Side-chain swaps in a minibinder against a DUF1367 family protein

The target was a bacterial DUF1367 family protein.

Target sequence: MTTPKRTERIPLRVVKGGFQPADQSCVARLRDKGFRTGDLVFVEFKKPRNPGFHRLAHAIGRLCAENIEAFEGMDAHRVLKRLQIEAQIGCDEMAIIVPGVGKCLHLIPRSLSFESMDEADFQETVKGFCRHIAKQYWQGMEPEKVEQMAQAMVGE

Starting binder sequence: MAEERFREAFLFYLRKKYAGEEGLSEEEYERIYEEALERLRELGEIVAVKSDEDDIIKIAFRPDSGVIARFDER

The two are predicted to dock like this:
């Protein structure tokens, strides 16, 4: 199965003299596109409206990858995709037939542009992720505490 | 393996689903499982299975996708 035709934007950080990948997951994504040192590329830049949203969403992915055995070794972007599936958040949904069960739900996570999401949609998405993480992996923890832990990682 | 966990969960809920009638033979359960597995493998490699909820199996695939299978009566 191939990825959707529309590619996700890869975050860059402005540095003196240029731009660099925002984190190690962005390095891997750039490598997957086949860019090599010395390549000439044409790029389109967009300054995110709500860059804090992207940072918090990414921190949630990092929190899981660093602290939950099931996500160990995964980059934050792949963690978020798995969370979208597990929590049924931001997925395209299609019916399929599975023998013995009948109609089942096939979930394909959409590319979420957190930095362009309005605040209400963002808060609902984050709340959904944190409720799922607490329920599935850290039973007894309040979802608000999961969010607080992720917020603490943003400043690191 | 994720496929082994799927087999265990699927057959458990499948037998539960059909227990109220006369059930199926073991051959019938195995055939249904094999058909279900074949169908799911068309979507990708099974990499994780969650069966913590009653009559619900959540399946994650590589690359990124998943299936929610609900073994409700209807």

Nothing was measured in a laboratory, and all structures and effects on binding are computed predictions.

The first candidate changed glutamate 53 to proline in the starting binder, which served as the initial reference. Glu53 sat in a loop and formed a salt bridge with the target's Lys135. Predicted affinity was far lower, and the binder could not be placed on the target with confidence. Proline has no charge and restricts the backbone, so the swap may have cost both the salt bridge and the loop's preferred shape.

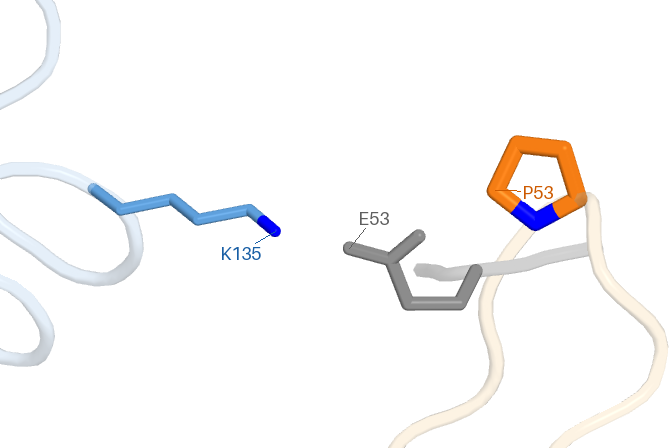
Glutamate 53 to proline, overlaid on the reference pose near target Lys135, with the old side chain gray, the new one orange and the target's residue blue. Dashes in these pictures mark polar contacts in a single prediction; the discussion ignores those that don't recur across predictions.

The next swap was alanine 60 to valine, in the binder's second strand, where the alanine's methyl group rested against the target's Arg82. It was predicted to diminish binding greatly. No reliable arrangement of the complex emerged. Valine branches right beside the backbone, and a plausible explanation is that this spot had too little room for it.

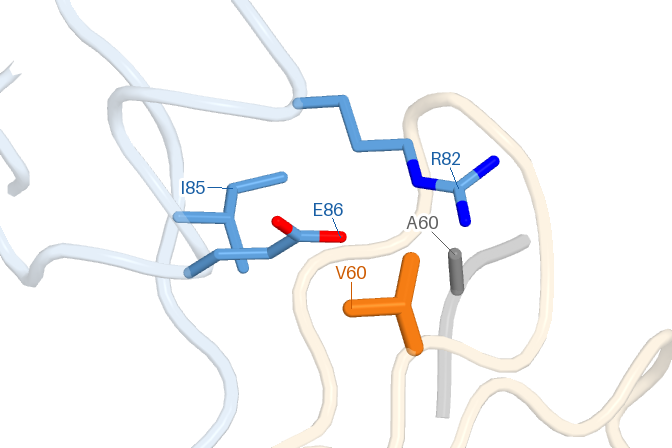
Alanine 60 to valine, with target Arg82, Ile85 and Glu86.

In the binder's third strand, a candidate changed isoleucine 68 to leucine. Ile68 touched the target's Gln88, Leu105 and Leu107, and its backbone was hydrogen-bonded to that of Leu105. Predicted affinity fell far below that of the reference, and the binding mode became uncertain. These two side chains are equal in size but branch at different carbons, which suggests that shape mattered here, perhaps along with isoleucine's stronger preference for strands.

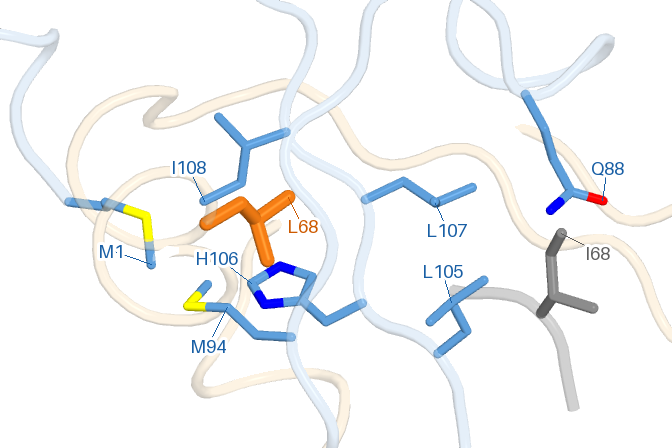
Isoleucine 68 to leucine, overlaid on the reference pose among target residues including Gln88, Leu105 and Leu107.

One position along, alanine 69 was changed to methionine. The alanine only grazed the target's Val101 and Cys104. This swap was predicted to boost binding. Met69 lay against Val98, Val101 and Cys104 of the target, so its long, flexible, nonpolar side chain probably covered a hydrophobic patch that alanine could scarcely reach. The candidate became the reference, and Met69 was carried forward.

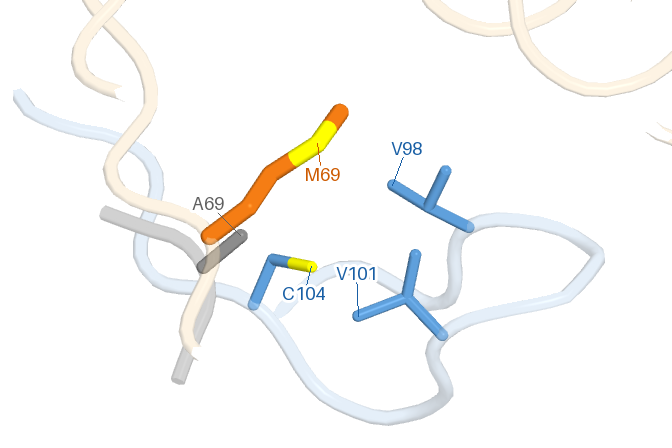
Alanine 69 to methionine, with target Val98, Val101 and Cys104.

Another candidate changed tyrosine 29 to phenylalanine in the binder's second helix, at a position with no consistent contact with the target. Its predicted affinity was much lower than that of the new reference, and the complex could not be modelled reliably. Interface contacts did not explain this. The swap removed only a hydroxyl group, which may have supported the binder's own fold.

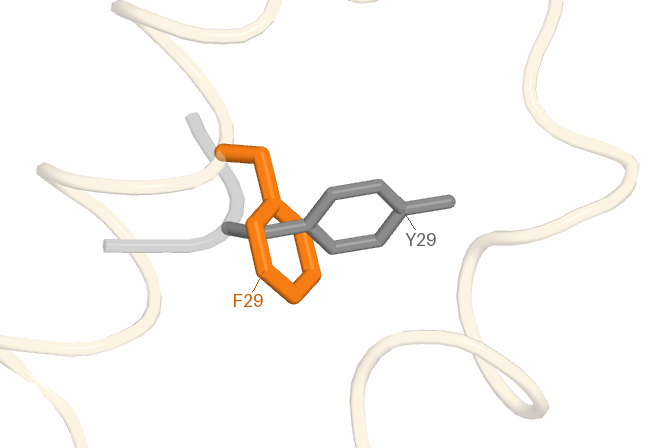
Tyrosine 29 to phenylalanine, overlaid on the reference pose, with no target residue near enough to draw.

Back in the third strand, glycine 66 was changed to isoleucine. Gly66 was hydrogen-bonded, backbone to backbone, to the target's Leu107. Predicted affinity was lower. Ile66 kept that bond and reached the target's Ile85, while binder Leu43 and Ser65 gained contacts with target Ile96 and His106, respectively. However, binder Lys58, Ala60 and Ile68 lost their respective contacts with target Glu86, Arg82 and Gln88. The added bulk seems to have altered how the binder's sheet sat, at a cost greater than the gains.

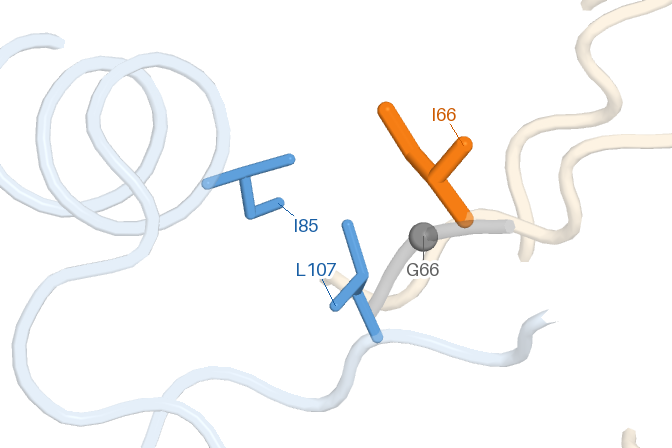
Glycine 66 to isoleucine, with target Ile85 and Leu107.

The following candidate changed isoleucine 68 to glycine. In the current reference, this strand residue leaned on the target's Gln88 and Leu107 and paired with the backbone of Leu105. The swap was predicted to diminish binding sharply, and it left no dependable pose. Glycine removes the side chain and loosens the backbone. Together with the leucine result, this suggested a need for isoleucine's particular shape and strand preference.

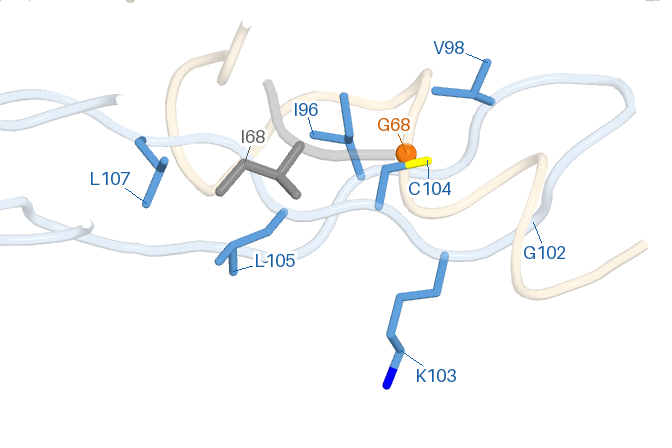
Isoleucine 68 to glycine, overlaid on the reference pose among target residues including Cys104, Leu105 and Leu107.

In the binder's second helix, leucine 43, which rested on the target's His106, was changed to threonine. Predicted affinity dropped a long way, and the binder's position on the target was unresolved. Threonine is shorter, more polar and less suited to helices, so it probably could not replace leucine against the histidine.

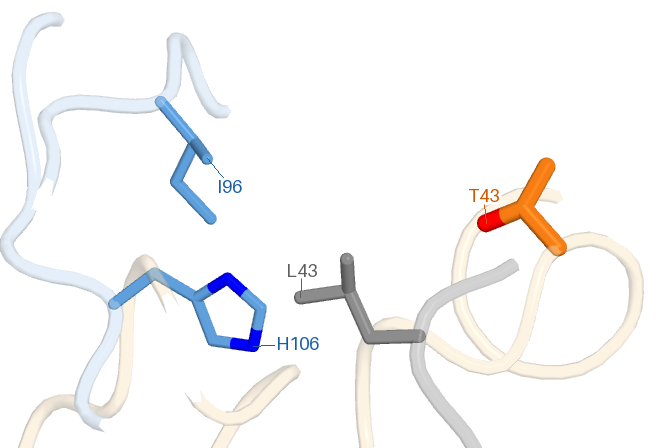
Leucine 43 to threonine, overlaid on the reference pose beside target Ile96 and His106.

Next came alanine 60 to serine, at the second-strand position facing the target's Arg82. Predicted affinity was about the same, and the reference kept its alanine. Ser60 only brushed the target's Arg82, Ile85 and Glu86. Since serine was tolerated and valine was not, small size appeared to matter more here than polarity.

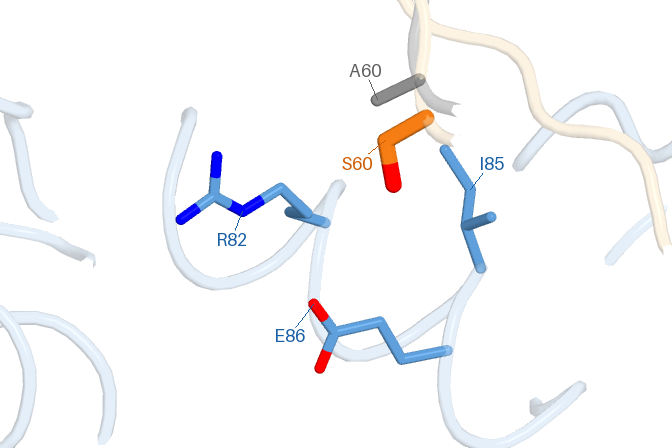
Alanine 60 to serine, with target Arg82, Ile85 and Glu86.

A swap in a binder loop changed aspartate 64 to leucine. Asp64 formed a salt bridge with the target's Arg78 and touched its Lys81. Predicted affinity hardly moved, so the swap was not kept. Leu64 lay against target Lys81 and Pro109, and binder Ser65 gained a hydrogen bond to target His106, while binder Ala60 parted from target Arg82. The new contacts may have roughly repaid the loss of the salt bridge.

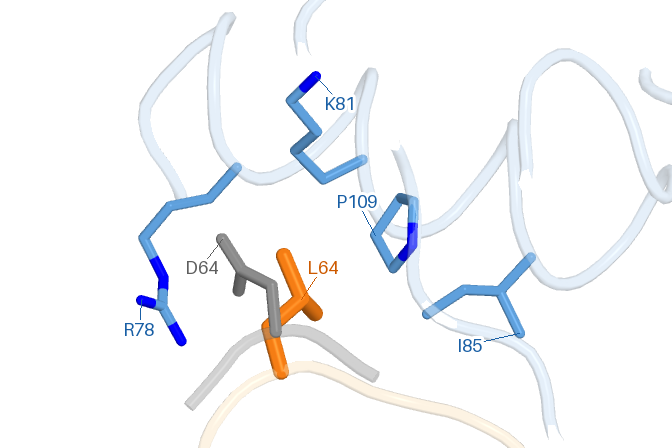
Aspartate 64 to leucine, with target Arg78, Lys81, Ile85 and Pro109.

Methionine 69 to phenylalanine altered the third-strand residue that covered the target's Val98, Val101 and Cys104. The candidate had far lower predicted affinity. Phe69 retained only the contact with Cys104, and binder Leu14 lost touch with target Gly100. A broad, rigid ring probably could not follow the surface as methionine did, even though both are hydrophobic.

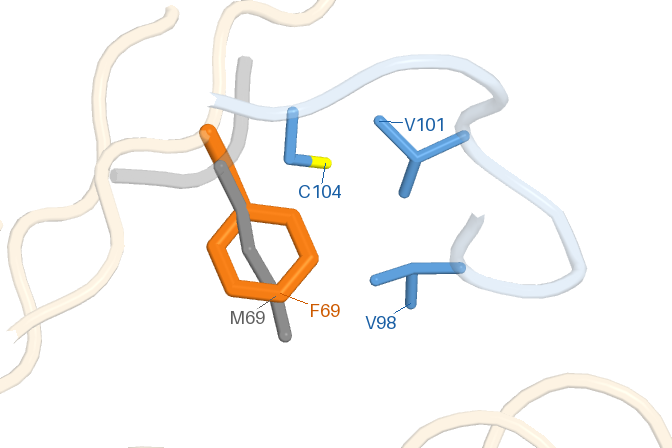
Methionine 69 to phenylalanine, with target Val98, Val101 and Cys104.

Over the same patch of the target, another candidate changed methionine 69 to leucine. Predicted affinity was essentially unchanged, and Met69 stayed. Leu69 touched target Val98 and Cys104 but no longer Val101. Elsewhere, binder Ala36 met target Pro99, binder Lys50 met target Tyr137, and binder Glu53 hydrogen-bonded to target Gln136. The patch apparently accepted either of these medium-sized, nonaromatic hydrophobic side chains.

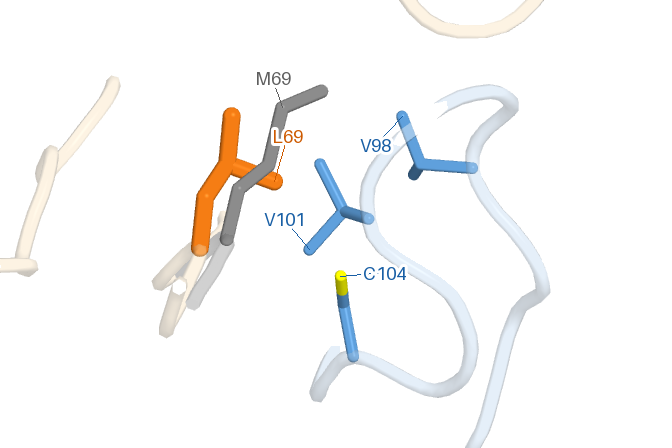
Methionine 69 to leucine, with target Val98, Val101 and Cys104.

Leucine 43 to glycine removed the second-helix side chain that met the target's His106. This was predicted to diminish binding severely, and no trustworthy complex was obtained. As with threonine, the likely causes were lost nonpolar packing and a less stable helix.

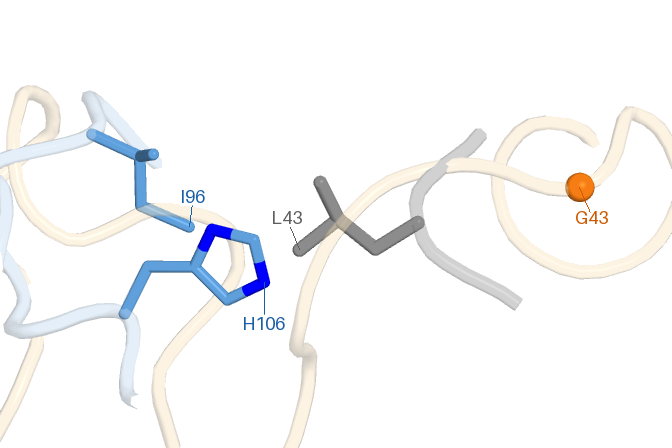
Leucine 43 to glycine, overlaid on the reference pose beside target Ile96 and His106.

Earlier in that helix, glutamate 35 was changed to isoleucine. Glu35 lay against the target's Pro99. Predicted affinity was far lower, with no settled placement of the binder, so the cause remained unclear. Glutamate can touch a proline with its carbon chain while keeping its charge in water, an arrangement that branched, nonpolar isoleucine may have been unable to copy.

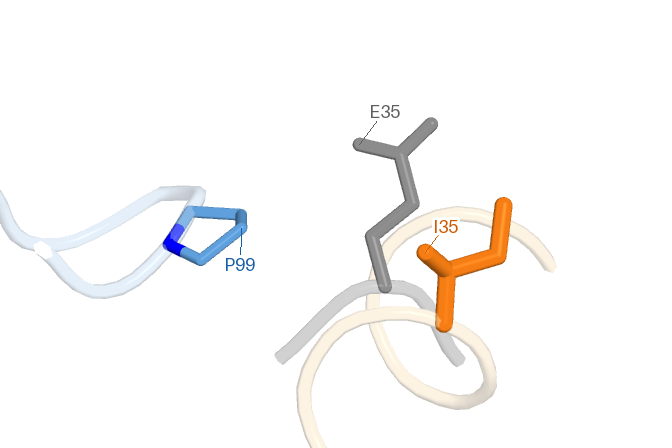
Glutamate 35 to isoleucine, overlaid on the reference pose beside target Pro99.

Alanine 60 to valine then recurred, now with Met69 present and with the alanine still against the target's Arg82. Again the swap was predicted to diminish binding greatly, and the pose was uncertain. Better packing at position 69 evidently did not offset the suspected crowding in the second strand.

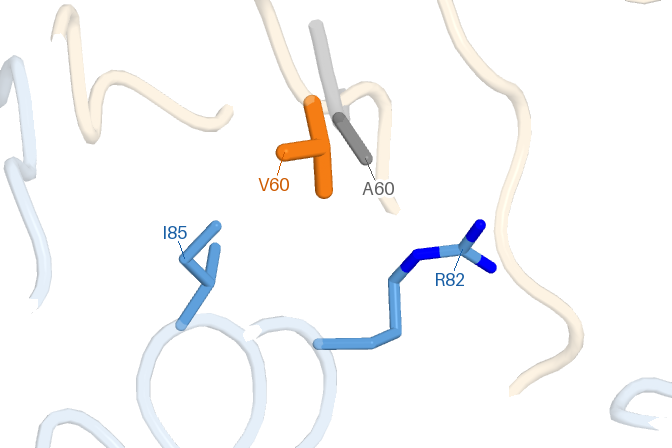
Alanine 60 to valine, overlaid on the reference pose beside target Arg82 and Ile85.

Also in the second strand, lysine 58 was changed to leucine. The lysine donated a hydrogen bond to the backbone of the target's Glu86. Predicted affinity came out much lower. Leu58 made no lasting contact, and the binder shifted. Its Leu40 and Leu43 met target Val101 and Val98, and its Glu45 formed a salt bridge with target Arg82, but its first helix lost the contacts of Phe10 with target Val101 and of Leu14 and Lys17 with target Gly100. Leucine's side chain cannot hydrogen-bond, so the lysine's bond had probably helped set the binder's orientation.

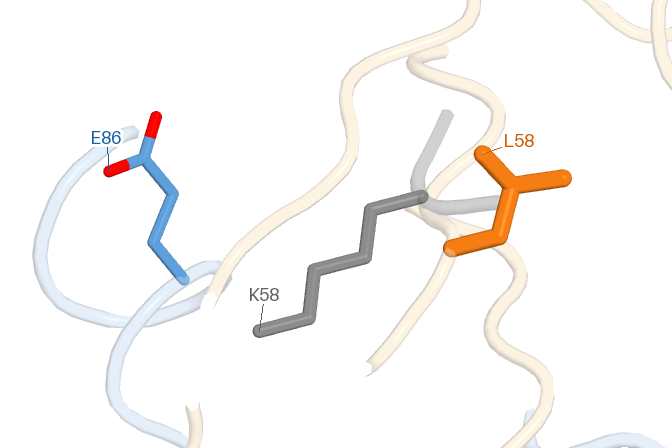
Lysine 58 to leucine, with target Glu86.

Serine 51 to alanine involved a binder loop residue that did not regularly touch the target. Predicted affinity was higher. Ala51 made no regular contact either, and binder Lys17 lost its hydrogen bond to the backbone of target Val101, so the contacts did not account for the gain. An effect on the loop's own shape is possible. This candidate, carrying Ala51 and Met69, became the reference.

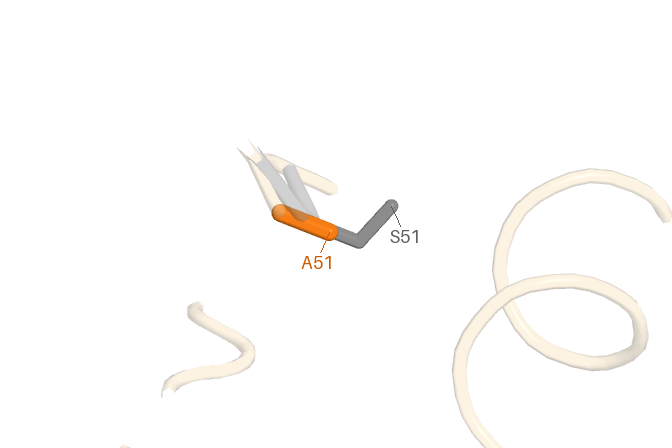
Serine 51 to alanine, with no target residue near enough to draw.

Glutamate 53 to proline was tried on this reference, in which the loop glutamate rested against the target's Gln136. The swap was predicted to diminish binding, though less drastically than before. Pro53 had no persistent contact with the target. Because proline was unfavorable even with no salt bridge to lose, its shorter reach or backbone restriction probably contributed.

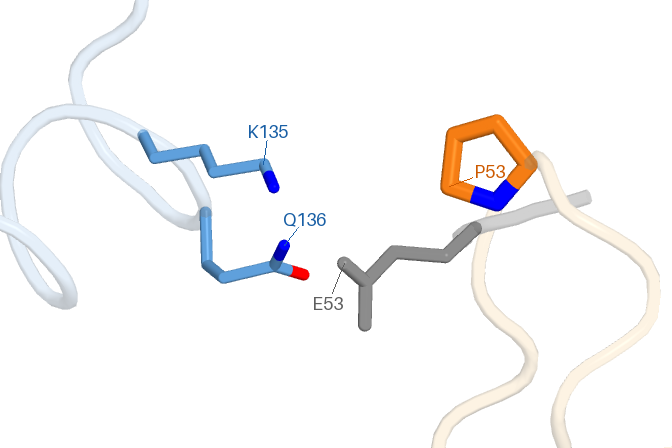
Glutamate 53 to proline, with target Lys135 and Gln136.

A further candidate changed isoleucine 56 to alanine in the binder's second strand, where the isoleucine made no sustained contact with the target. Predicted affinity was lower, and the swap was dropped. Ala56 made none either, leaving no explanation at the interface. The larger side chain may have helped stabilize the binder's fold.

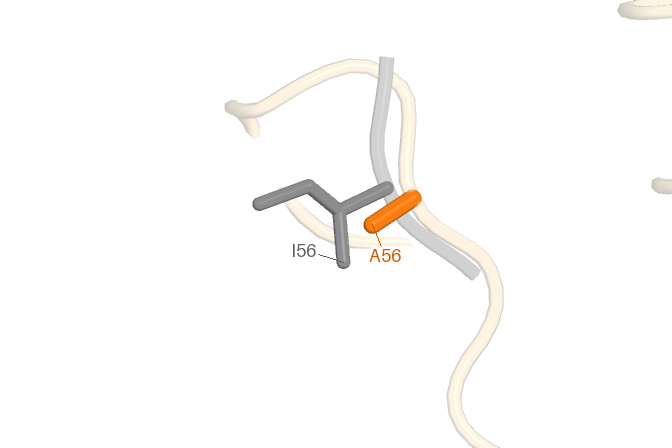
Isoleucine 56 to alanine, with no target residue near enough to draw.

The best design combined alanine 69 to methionine with serine 51 to alanine. Its predicted affinity was far higher than that of the starting binder, and its interface was modelled with confidence.

Final binder sequence: MAEERFREAFLFYLRKKYAGEEGLSEEEYERIYEEALERLRELGEIVAVKADEDDIIKIAFRPDSGVIMRFDER

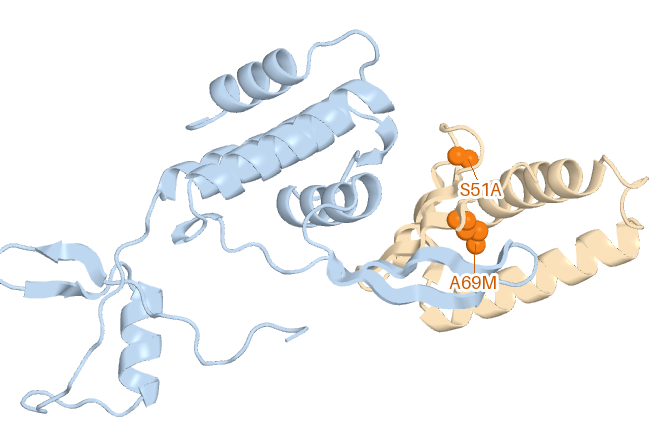
The whole final complex, with the target pale blue, the binder pale orange and the changed side chains, Ala51 and Met69, as orange spheres.

Against this target, the predictions favored a binder strand that paired with the backbone of target Leu105 and Leu107 through Ile68 and Gly66, with isoleucine and glycine preferred over the alternatives tried. Beside them, position 69 did best with methionine or leucine over the target's patch around Val98 and Cys104. The binder's helices added Phe10, Leu14, Lys17, Glu35 and Arg39 along the target's Ile97 to Val101 stretch, though only Glu35 among these was varied, and a leucine at 43 against target His106.

Elsewhere on the binder, the predictions favored a hydrogen-bonding lysine at 58 for the backbone of target Glu86, a small residue at 60 facing target Arg82, and alanine at 51, while position 64 accepted aspartate or leucine. They disfavored added bulk at 60 or 66, phenylalanine at 69, a shorter side chain at 43, isoleucine at 35 and proline at 53. They also argued against trimming the binder's Tyr29 or Ile56, even though neither lay in the interface.